# Fitting a nanobody to an anti-sigma factor antagonist

Greasy side chains gain from being buried, while polar ones need replacements for the water they lose. This site, on an anti-sigma factor antagonist from an unclassified Prevotella, mixes both kinds across its helices and loops. All structures and binding effects here are computed and may be mistaken.

Target: MDFEVYQIGEQLDSFNSQEVQDGIKAIMDKGSNVVIDMTACDYISSTGLRVLLYSKKVTAAKGLNLYLVGVRDKVKDVMEVTGFNTFFESFSTMEECMEKVKE

Starting nanobody: QVQLVESGGGSVQAGGSLRLSCAASGVTLSKYFIGWFRQAPGKQREFVAAILPTNGYKYYADSVKGRFTITRDNAKNTMYLQMDSLKPEDTAVYYCNAERLINEYSVEVYWGQGTQVTVSS

Numbering runs sequentially along each chain, without an antibody scheme. Edits are always to the binder, and each design builds on the best so far, the baseline.

## 1. Position 59

Tyr59, in CDR2, lies against target Tyr43, Lys74 and Val78 and hydrogen-bonds to the target's Ile44 backbone. Does p.Tyr59Leu affect binding? It seems to: predicted binding improves. Leucine gives up the hydrogen bond but keeps the other partners, and binder Phe47 now reaches target Lys74. A smaller hydrophobe may fit more comfortably. This becomes the baseline.

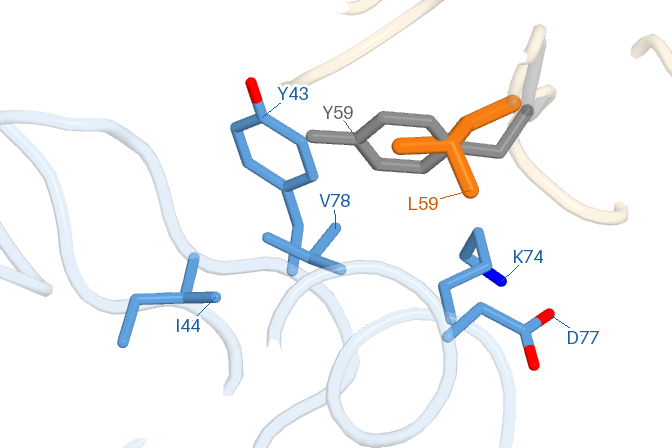
p.Tyr59Leu beside target Tyr43, Lys74 and Val78, with the old side chain gray, the new one orange and target residues blue. Throughout, dashed lines are the polar contacts of just the one model drawn; the discussion ignores those that don't recur across predictions.

## 2. Positions 59 and 106

Leu59 meets target Tyr43, Lys74 and Val78; Ser106, in CDR3, grazes target Arg50. Do p.Leu59Phe and p.Ser106Asp improve the binder? Apparently not; predicted binding worsens sharply. Both keep their partners, but binder Phe33 loses target Thr82. A ring may crowd position 59, though the aspartate could also be responsible.

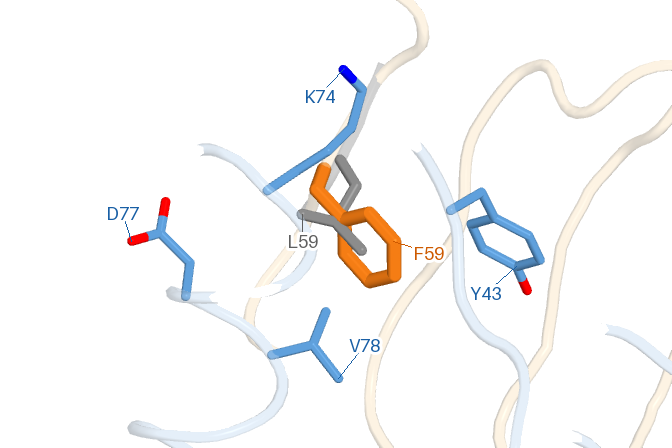
p.Leu59Phe near target Tyr43, Lys74 and Val78.

## 3. Positions 58 and 104

Lys58, in CDR2, has no steady partner. Glu104, in CDR3, lies along target Leu53, Tyr54 and Lys57, its backbone hydrogen-bonded to target Arg50. With p.Lys58Thr and p.Glu104Trp, is binding tighter, looser or the same? Much the same, as modelled. Tryptophan keeps those contacts, while binder Tyr105 loses target Tyr54. The backbone bond needs no particular side chain, perhaps explaining the tolerance.

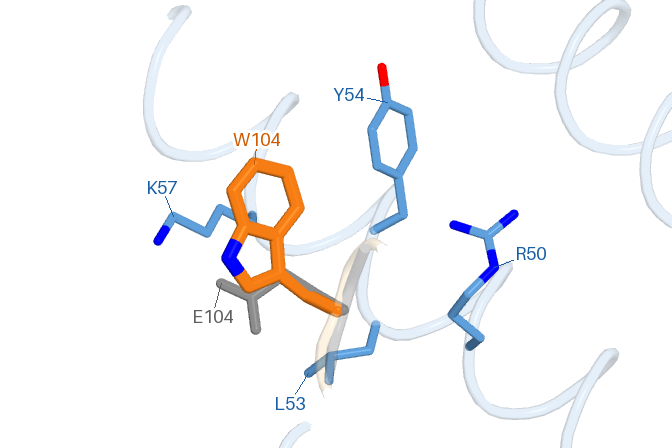
p.Glu104Trp beside target Arg50, Leu53, Tyr54 and Lys57.

## 4. Position 58

Does binding drop with p.Lys58Thr alone, replacing that unpartnered lysine? No, it is predicted to hold steady. Threonine finds no lasting partner either, suggesting that design 3 hid no cancelling effects.

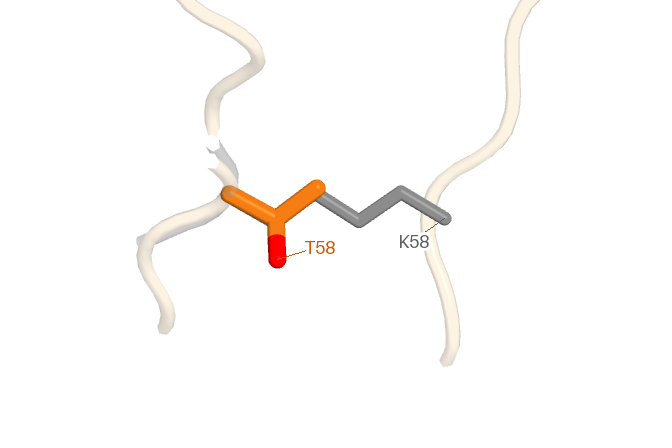
p.Lys58Thr, with no target residue close enough to draw.

## 5. Positions 101 and 106

Leu101, in CDR3, rests against target Arg50 and Phe84, and Ser106 skims that arginine. Would p.Leu101Phe with p.Ser106Val be preferred? No, the baseline is expected to bind better. Phenylalanine adds target Leu53 and valine stays peripheral, but binder Tyr57 loses target Val81. Extra bulk may unsettle packing elsewhere.

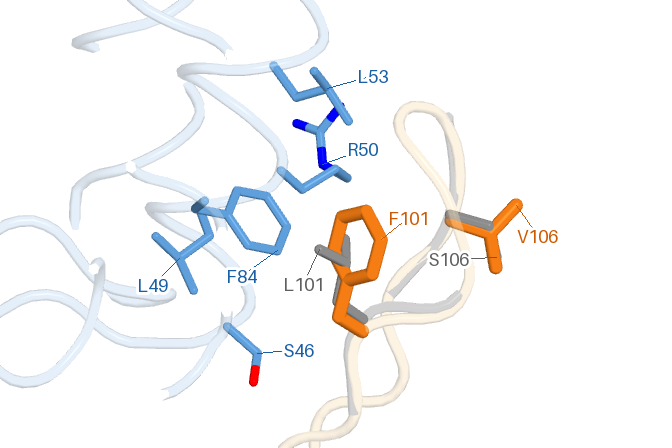
p.Leu101Phe and p.Ser106Val near target Arg50, Leu53 and Phe84.

## 6. Position 103

Asn103, in CDR3, only brushes target Arg50 and Leu53. Does p.Asn103Asp affect binding? The prediction shows little difference. Aspartate remains marginal, probably too loosely placed to pair with the arginine.

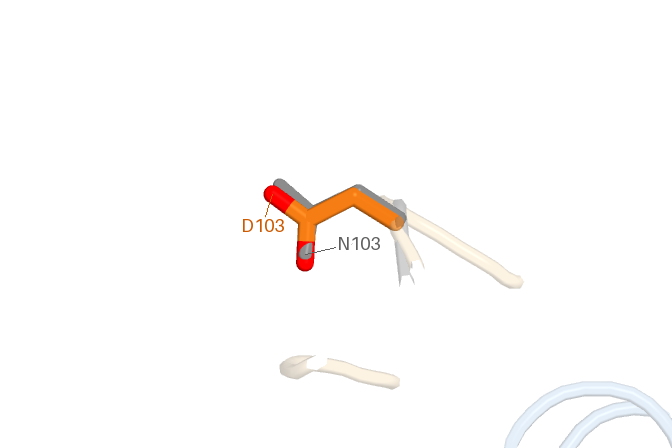
p.Asn103Asp, with no target residue within drawing range.

## 7. Positions 59 and 107

Leu59 touches target Tyr43, Lys74 and Val78; Val107, in CDR3, touches target Ser46, Thr47 and Arg50. Are p.Leu59Asn and p.Val107Ile an improvement? Apparently not; computed binding falls steeply. Isoleucine keeps its partners, but asparagine retains only Lys74, and binder Phe33 and Phe47 lose contacts. A polar amide on this greasy patch is the likelier cause.

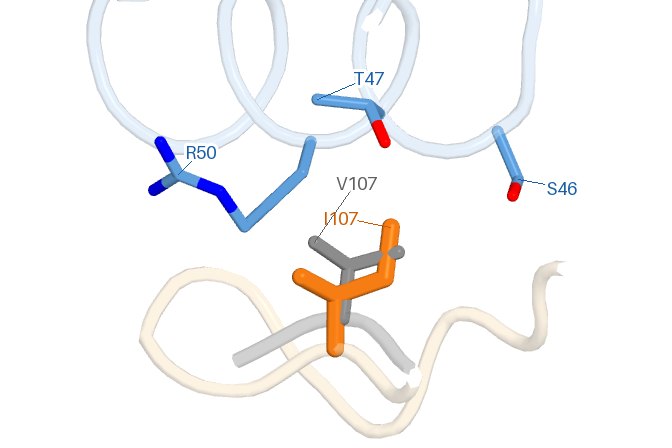
p.Val107Ile beside target Ser46, Thr47 and Arg50.

## 8. Positions 101 and 106

Leu101 contacts target Arg50 and Phe84, with Ser106 at the arginine's fringe. Do p.Leu101Ile and p.Ser106Gly make binding tighter, looser or the same? Looser, by prediction. Isoleucine adds target Leu49 and glycine stays marginal, so contacts don't explain the loss. Glycine may make the loop too flexible.

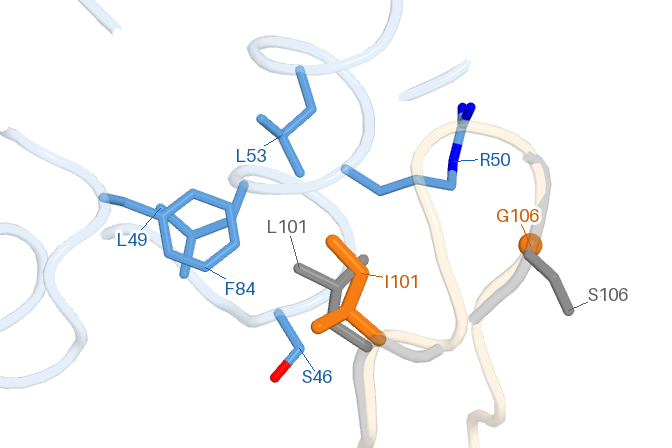
p.Leu101Ile and p.Ser106Gly near target Leu49, Arg50 and Phe84.

## 9. Positions 99, 101 and 105

In CDR3, Glu99 hydrogen-bonds to target Ser45, Thr47 and the backbone of Ser46 and Thr47. Leu101 meets target Arg50 and Phe84, and Tyr105 target Tyr54. Does binding drop with p.Glu99Asp, p.Leu101Ser and p.Tyr105Ile? Yes, heavily in the prediction, which finds no reliable arrangement for the complex. Aspartate may be too short and serine too polar, but the effects are inseparable.

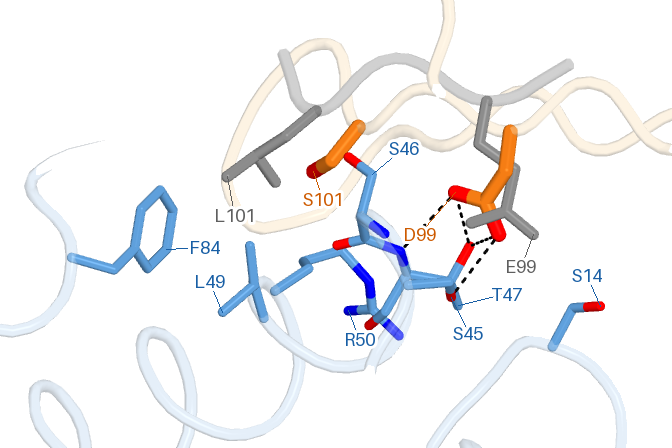
p.Glu99Asp and p.Leu101Ser near target Ser45, Thr47, Arg50 and Phe84.

## 10. Positions 101 and 104

Leu101 adjoins target Arg50 and Phe84; Glu104 spans target Leu53, Tyr54 and Lys57. Would p.Leu101Ile with p.Glu104Ala be preferred? No, the baseline leads in predicted binding. Isoleucine adds target Ser46 and Leu49, while alanine keeps the backbone bond but loses Tyr54. Position 104 may need a longer side chain, though isoleucine could contribute.

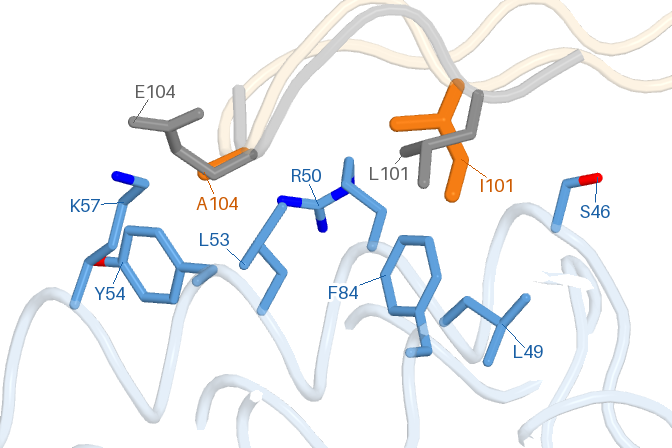
p.Glu104Ala and p.Leu101Ile near target Leu49, Arg50, Tyr54 and Phe84.

## 11. Positions 59, 101 and 106

Leu59 covers target Tyr43, Lys74 and Val78, while Leu101 meets target Arg50 and Phe84 and Ser106 grazes that arginine. Do p.Leu59Tyr, p.Leu101Ile and p.Ser106Gly affect binding? They seem to: predicted binding weakens greatly. Tyrosine keeps leucine's partners, isoleucine trades Arg50 for target Ser46 and Leu49, and binder Phe33 loses Val78. Restoring tyrosine probably compounds design 8's loss.

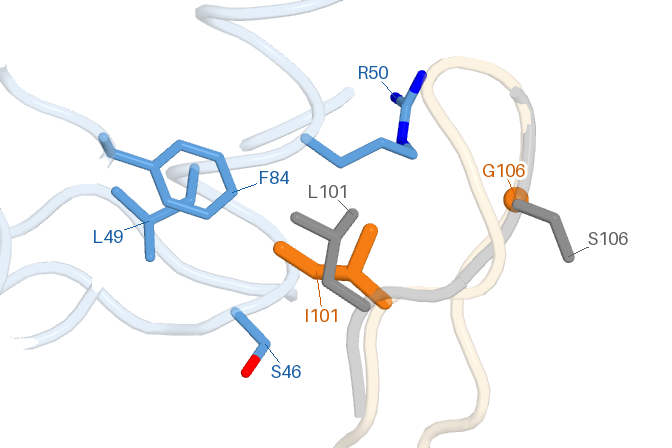
p.Leu101Ile and p.Ser106Gly beside target Ser46, Leu49, Arg50 and Phe84.

## 12. Positions 52, 99 and 104

Leu52, in CDR2, touches target Val78 and Val81. Glu99 bonds to target residues 45–47, and Glu104 borders target Leu53, Tyr54 and Lys57. Do p.Leu52His, p.Glu99Thr and p.Glu104Met help? Apparently not; modelled binding is far worse and the binder's placement uncertain. Threonine probably cannot reproduce glutamate's bonds, and histidine may suit the valines poorly.

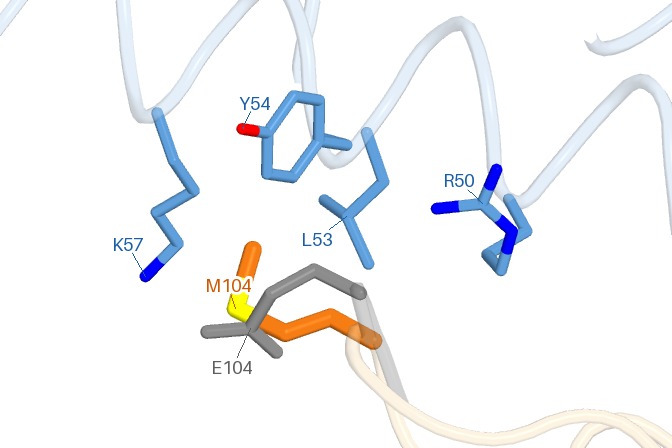
p.Glu104Met, laid onto the earlier design's pose, near target Arg50, Leu53, Tyr54 and Lys57.

## 13. Positions 59 and 103

Leu59 sits against target Tyr43, Lys74 and Val78; Asn103 skims target Arg50 and Leu53. Is binding tighter, looser or the same with p.Leu59Tyr and p.Asn103Ser? Looser, as computed. Tyrosine keeps those partners without regaining its hydrogen bond, and serine brushes only Arg50. Design 1 makes tyrosine the likelier cause.

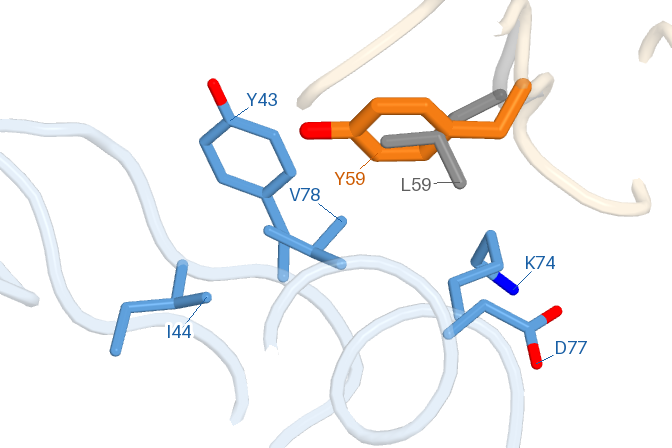
p.Leu59Tyr beside target Tyr43, Ile44, Lys74 and Val78.

## 14. Positions 33, 104 and 109

Phe33, in CDR1, contacts target Leu49, Val78 and Thr82. Glu104 lines target Leu53, Tyr54 and Lys57, and Val109, in CDR3, grazes target Ser14 and Thr47. Does binding drop with p.Phe33Glu, p.Glu104Trp and p.Val109Leu? No, it is predicted to climb, and all three enter the baseline.

Glu33 switches partners, touching target Ser45 and hydrogen-bonding to target Tyr43 and to Ser46's side chain and backbone. Leu109 settles against Ser14, and Trp104 keeps its predecessor's contacts. Tryptophan looked neutral earlier, so the new polar network or Leu109 probably supplies the gain.

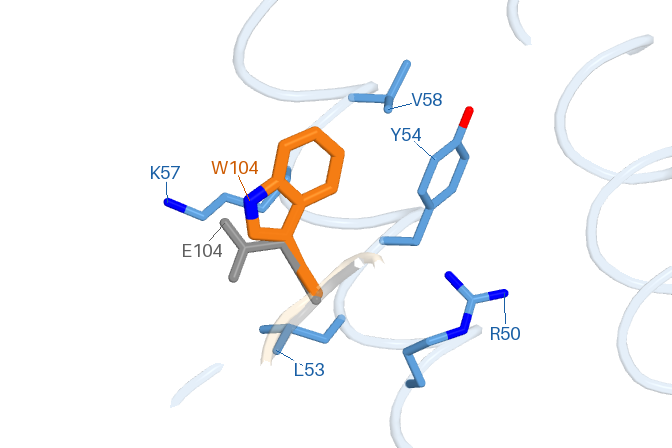
p.Glu104Trp beside target Arg50, Leu53, Tyr54, Lys57 and Val58.

## 15. Positions 54 and 101

Thr54, in CDR2, just reaches target Val81; Leu101 meets target Arg50 and Phe84. Would p.Thr54Val with p.Leu101Ile be preferred? Yes, predicted binding is better, and both carry forward. Valine takes over Val81 from binder Leu52, while isoleucine adds target Ser46 and Leu49. Closer hydrophobic packing may help, but isoleucine also appeared in weaker designs, so its benefit, if any, could depend on context.

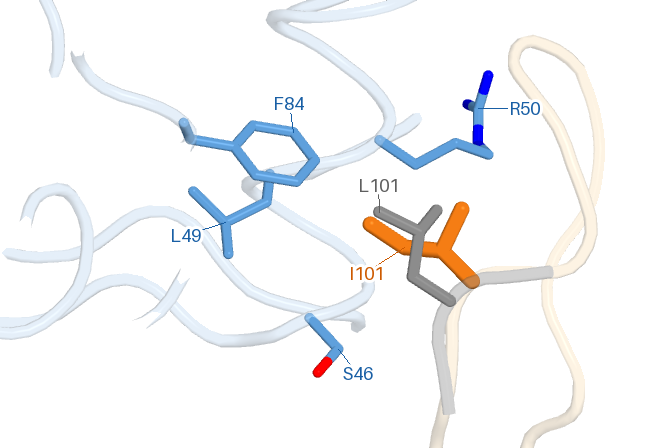
p.Leu101Ile among target Ser46, Leu49, Arg50 and Phe84.

## 16. Position 99

Glu99 still hydrogen-bonds to target residues 45–47, where a helix begins. Does p.Glu99Ile affect binding? It seems to: predicted binding weakens drastically, and the binder sits differently. Isoleucine touches target Ser46 and Arg50 but accepts no hydrogen bonds. This lone edit suggests that the hydroxyls and exposed backbone amides here need a carboxylate.

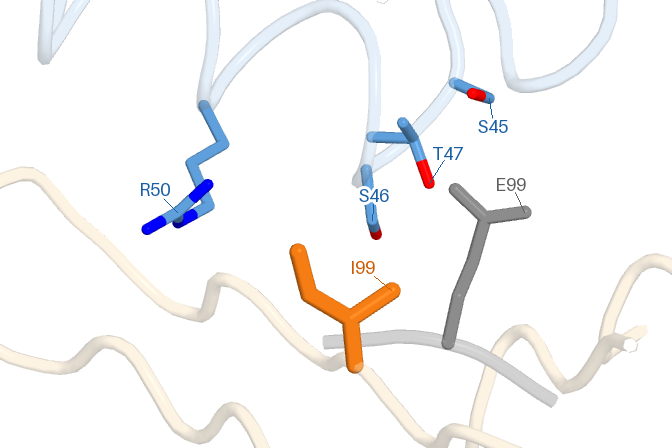
p.Glu99Ile near target Ser45, Ser46, Thr47 and Arg50.

## 17. Positions 59, 99 and 101

Leu59 meets target Tyr43, Lys74 and Val78, Glu99 holds target residues 45–47, and Ile101 touches target Ser46, Leu49, Arg50 and Phe84. Do p.Leu59Pro, p.Glu99Lys and p.Ile101Leu improve matters? Apparently not; predicted binding collapses, leaving no trustworthy model. Lysine offers donors where acceptors seem needed, and proline may distort the backbone.

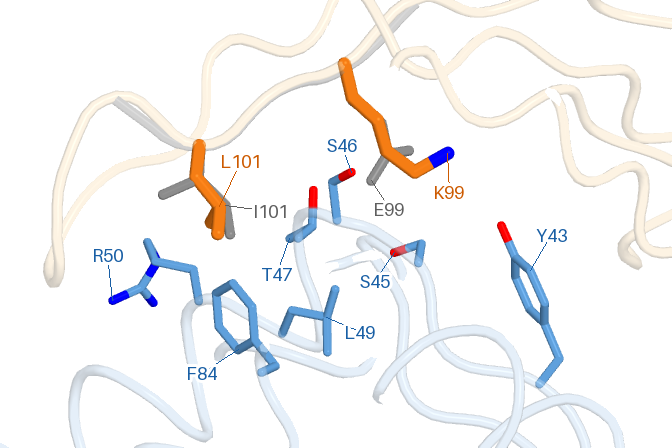
p.Ile101Leu and p.Glu99Lys, laid onto the earlier design's pose, near target Ser45, Thr47, Arg50 and Phe84.

## 18. Position 54

Val54 leans on target Val81. Does p.Val54Leu make binding tighter, looser or the same? Essentially the same, by prediction, so valine stays. Leucine has no steady partner, and binder Leu52 loses target Val78. The Val81 contact therefore seems a weak explanation for design 15's gain.

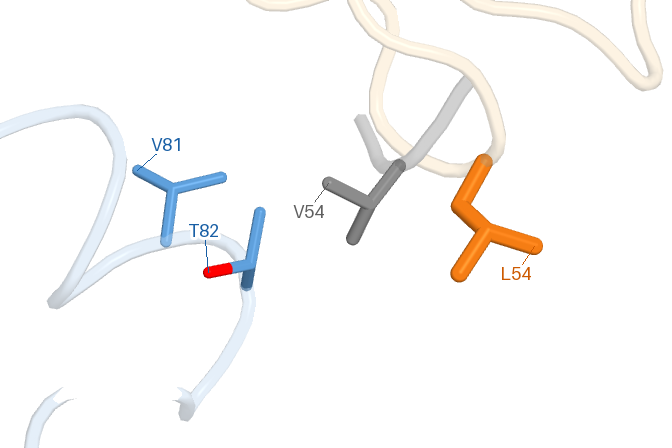
p.Val54Leu near target Val81 and Thr82.

## 19. Positions 33 and 106

Glu33 hydrogen-bonds to target Tyr43 and Ser46; Ser106 brushes target Arg50. Does binding drop with p.Glu33Leu and p.Ser106Val? Yes, steeply in the prediction, with no dependable placement. Losing Glu33's bonds is plausible as the cause, although Val106 also featured in an earlier loss.

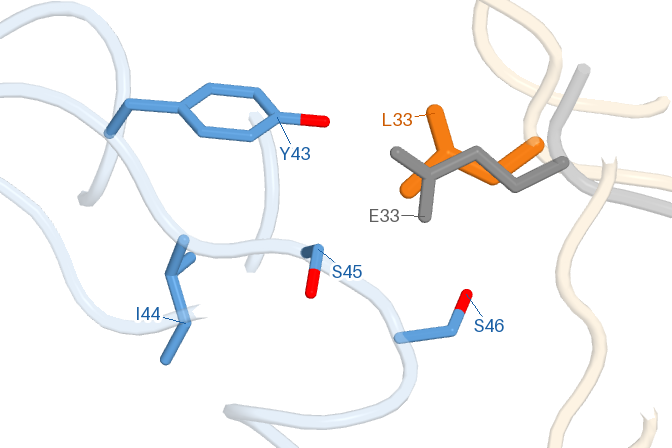
p.Glu33Leu near target Tyr43, Ile44, Ser45 and Ser46.

## What this target wants

Design 15 is the overall best, with a confidently modelled interface and far better predicted binding than the start. It carries p.Phe33Glu, p.Thr54Val, p.Tyr59Leu, p.Leu101Ile, p.Glu104Trp and p.Val109Leu.

Final nanobody: QVQLVESGGGSVQAGGSLRLSCAASGVTLSKYEIGWFRQAPGKQREFVAAILPVNGYKLYADSVKGRFTITRDNAKNTMYLQMDSLKPEDTAVYYCNAERIINWYSVELYWGQGTQVTVSS

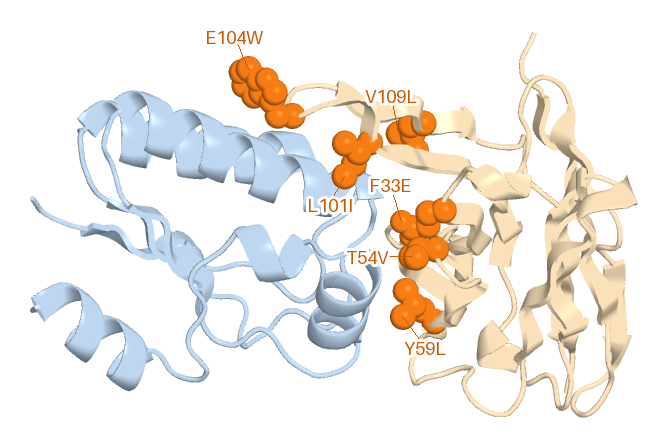
The final complex, target pale blue and binder pale orange, with side chains changed from the start as orange spheres.

The predictions favor a polar center with hydrophobic surroundings. Binder Glu99 anchors target Ser45 through Thr47, and Glu33 appears to reinforce it at target Tyr43 and Ser46. Around them, they favor leucine at binder position 59, a medium aliphatic side chain at 101 and a long one at 104, while positions 54, 58 and 103 tolerate the single edits tried. Unedited contacts complete the interface, including binder Tyr57 with target Asp77, binder Asp62 with target Lys74, and framework residues around target Phe15 and Tyr43.

Above all, the predictions argue against replacing Glu99. They also discourage rings or polar residues at binder position 59 and, less certainly, replacing Ser106, which was only ever changed alongside other residues.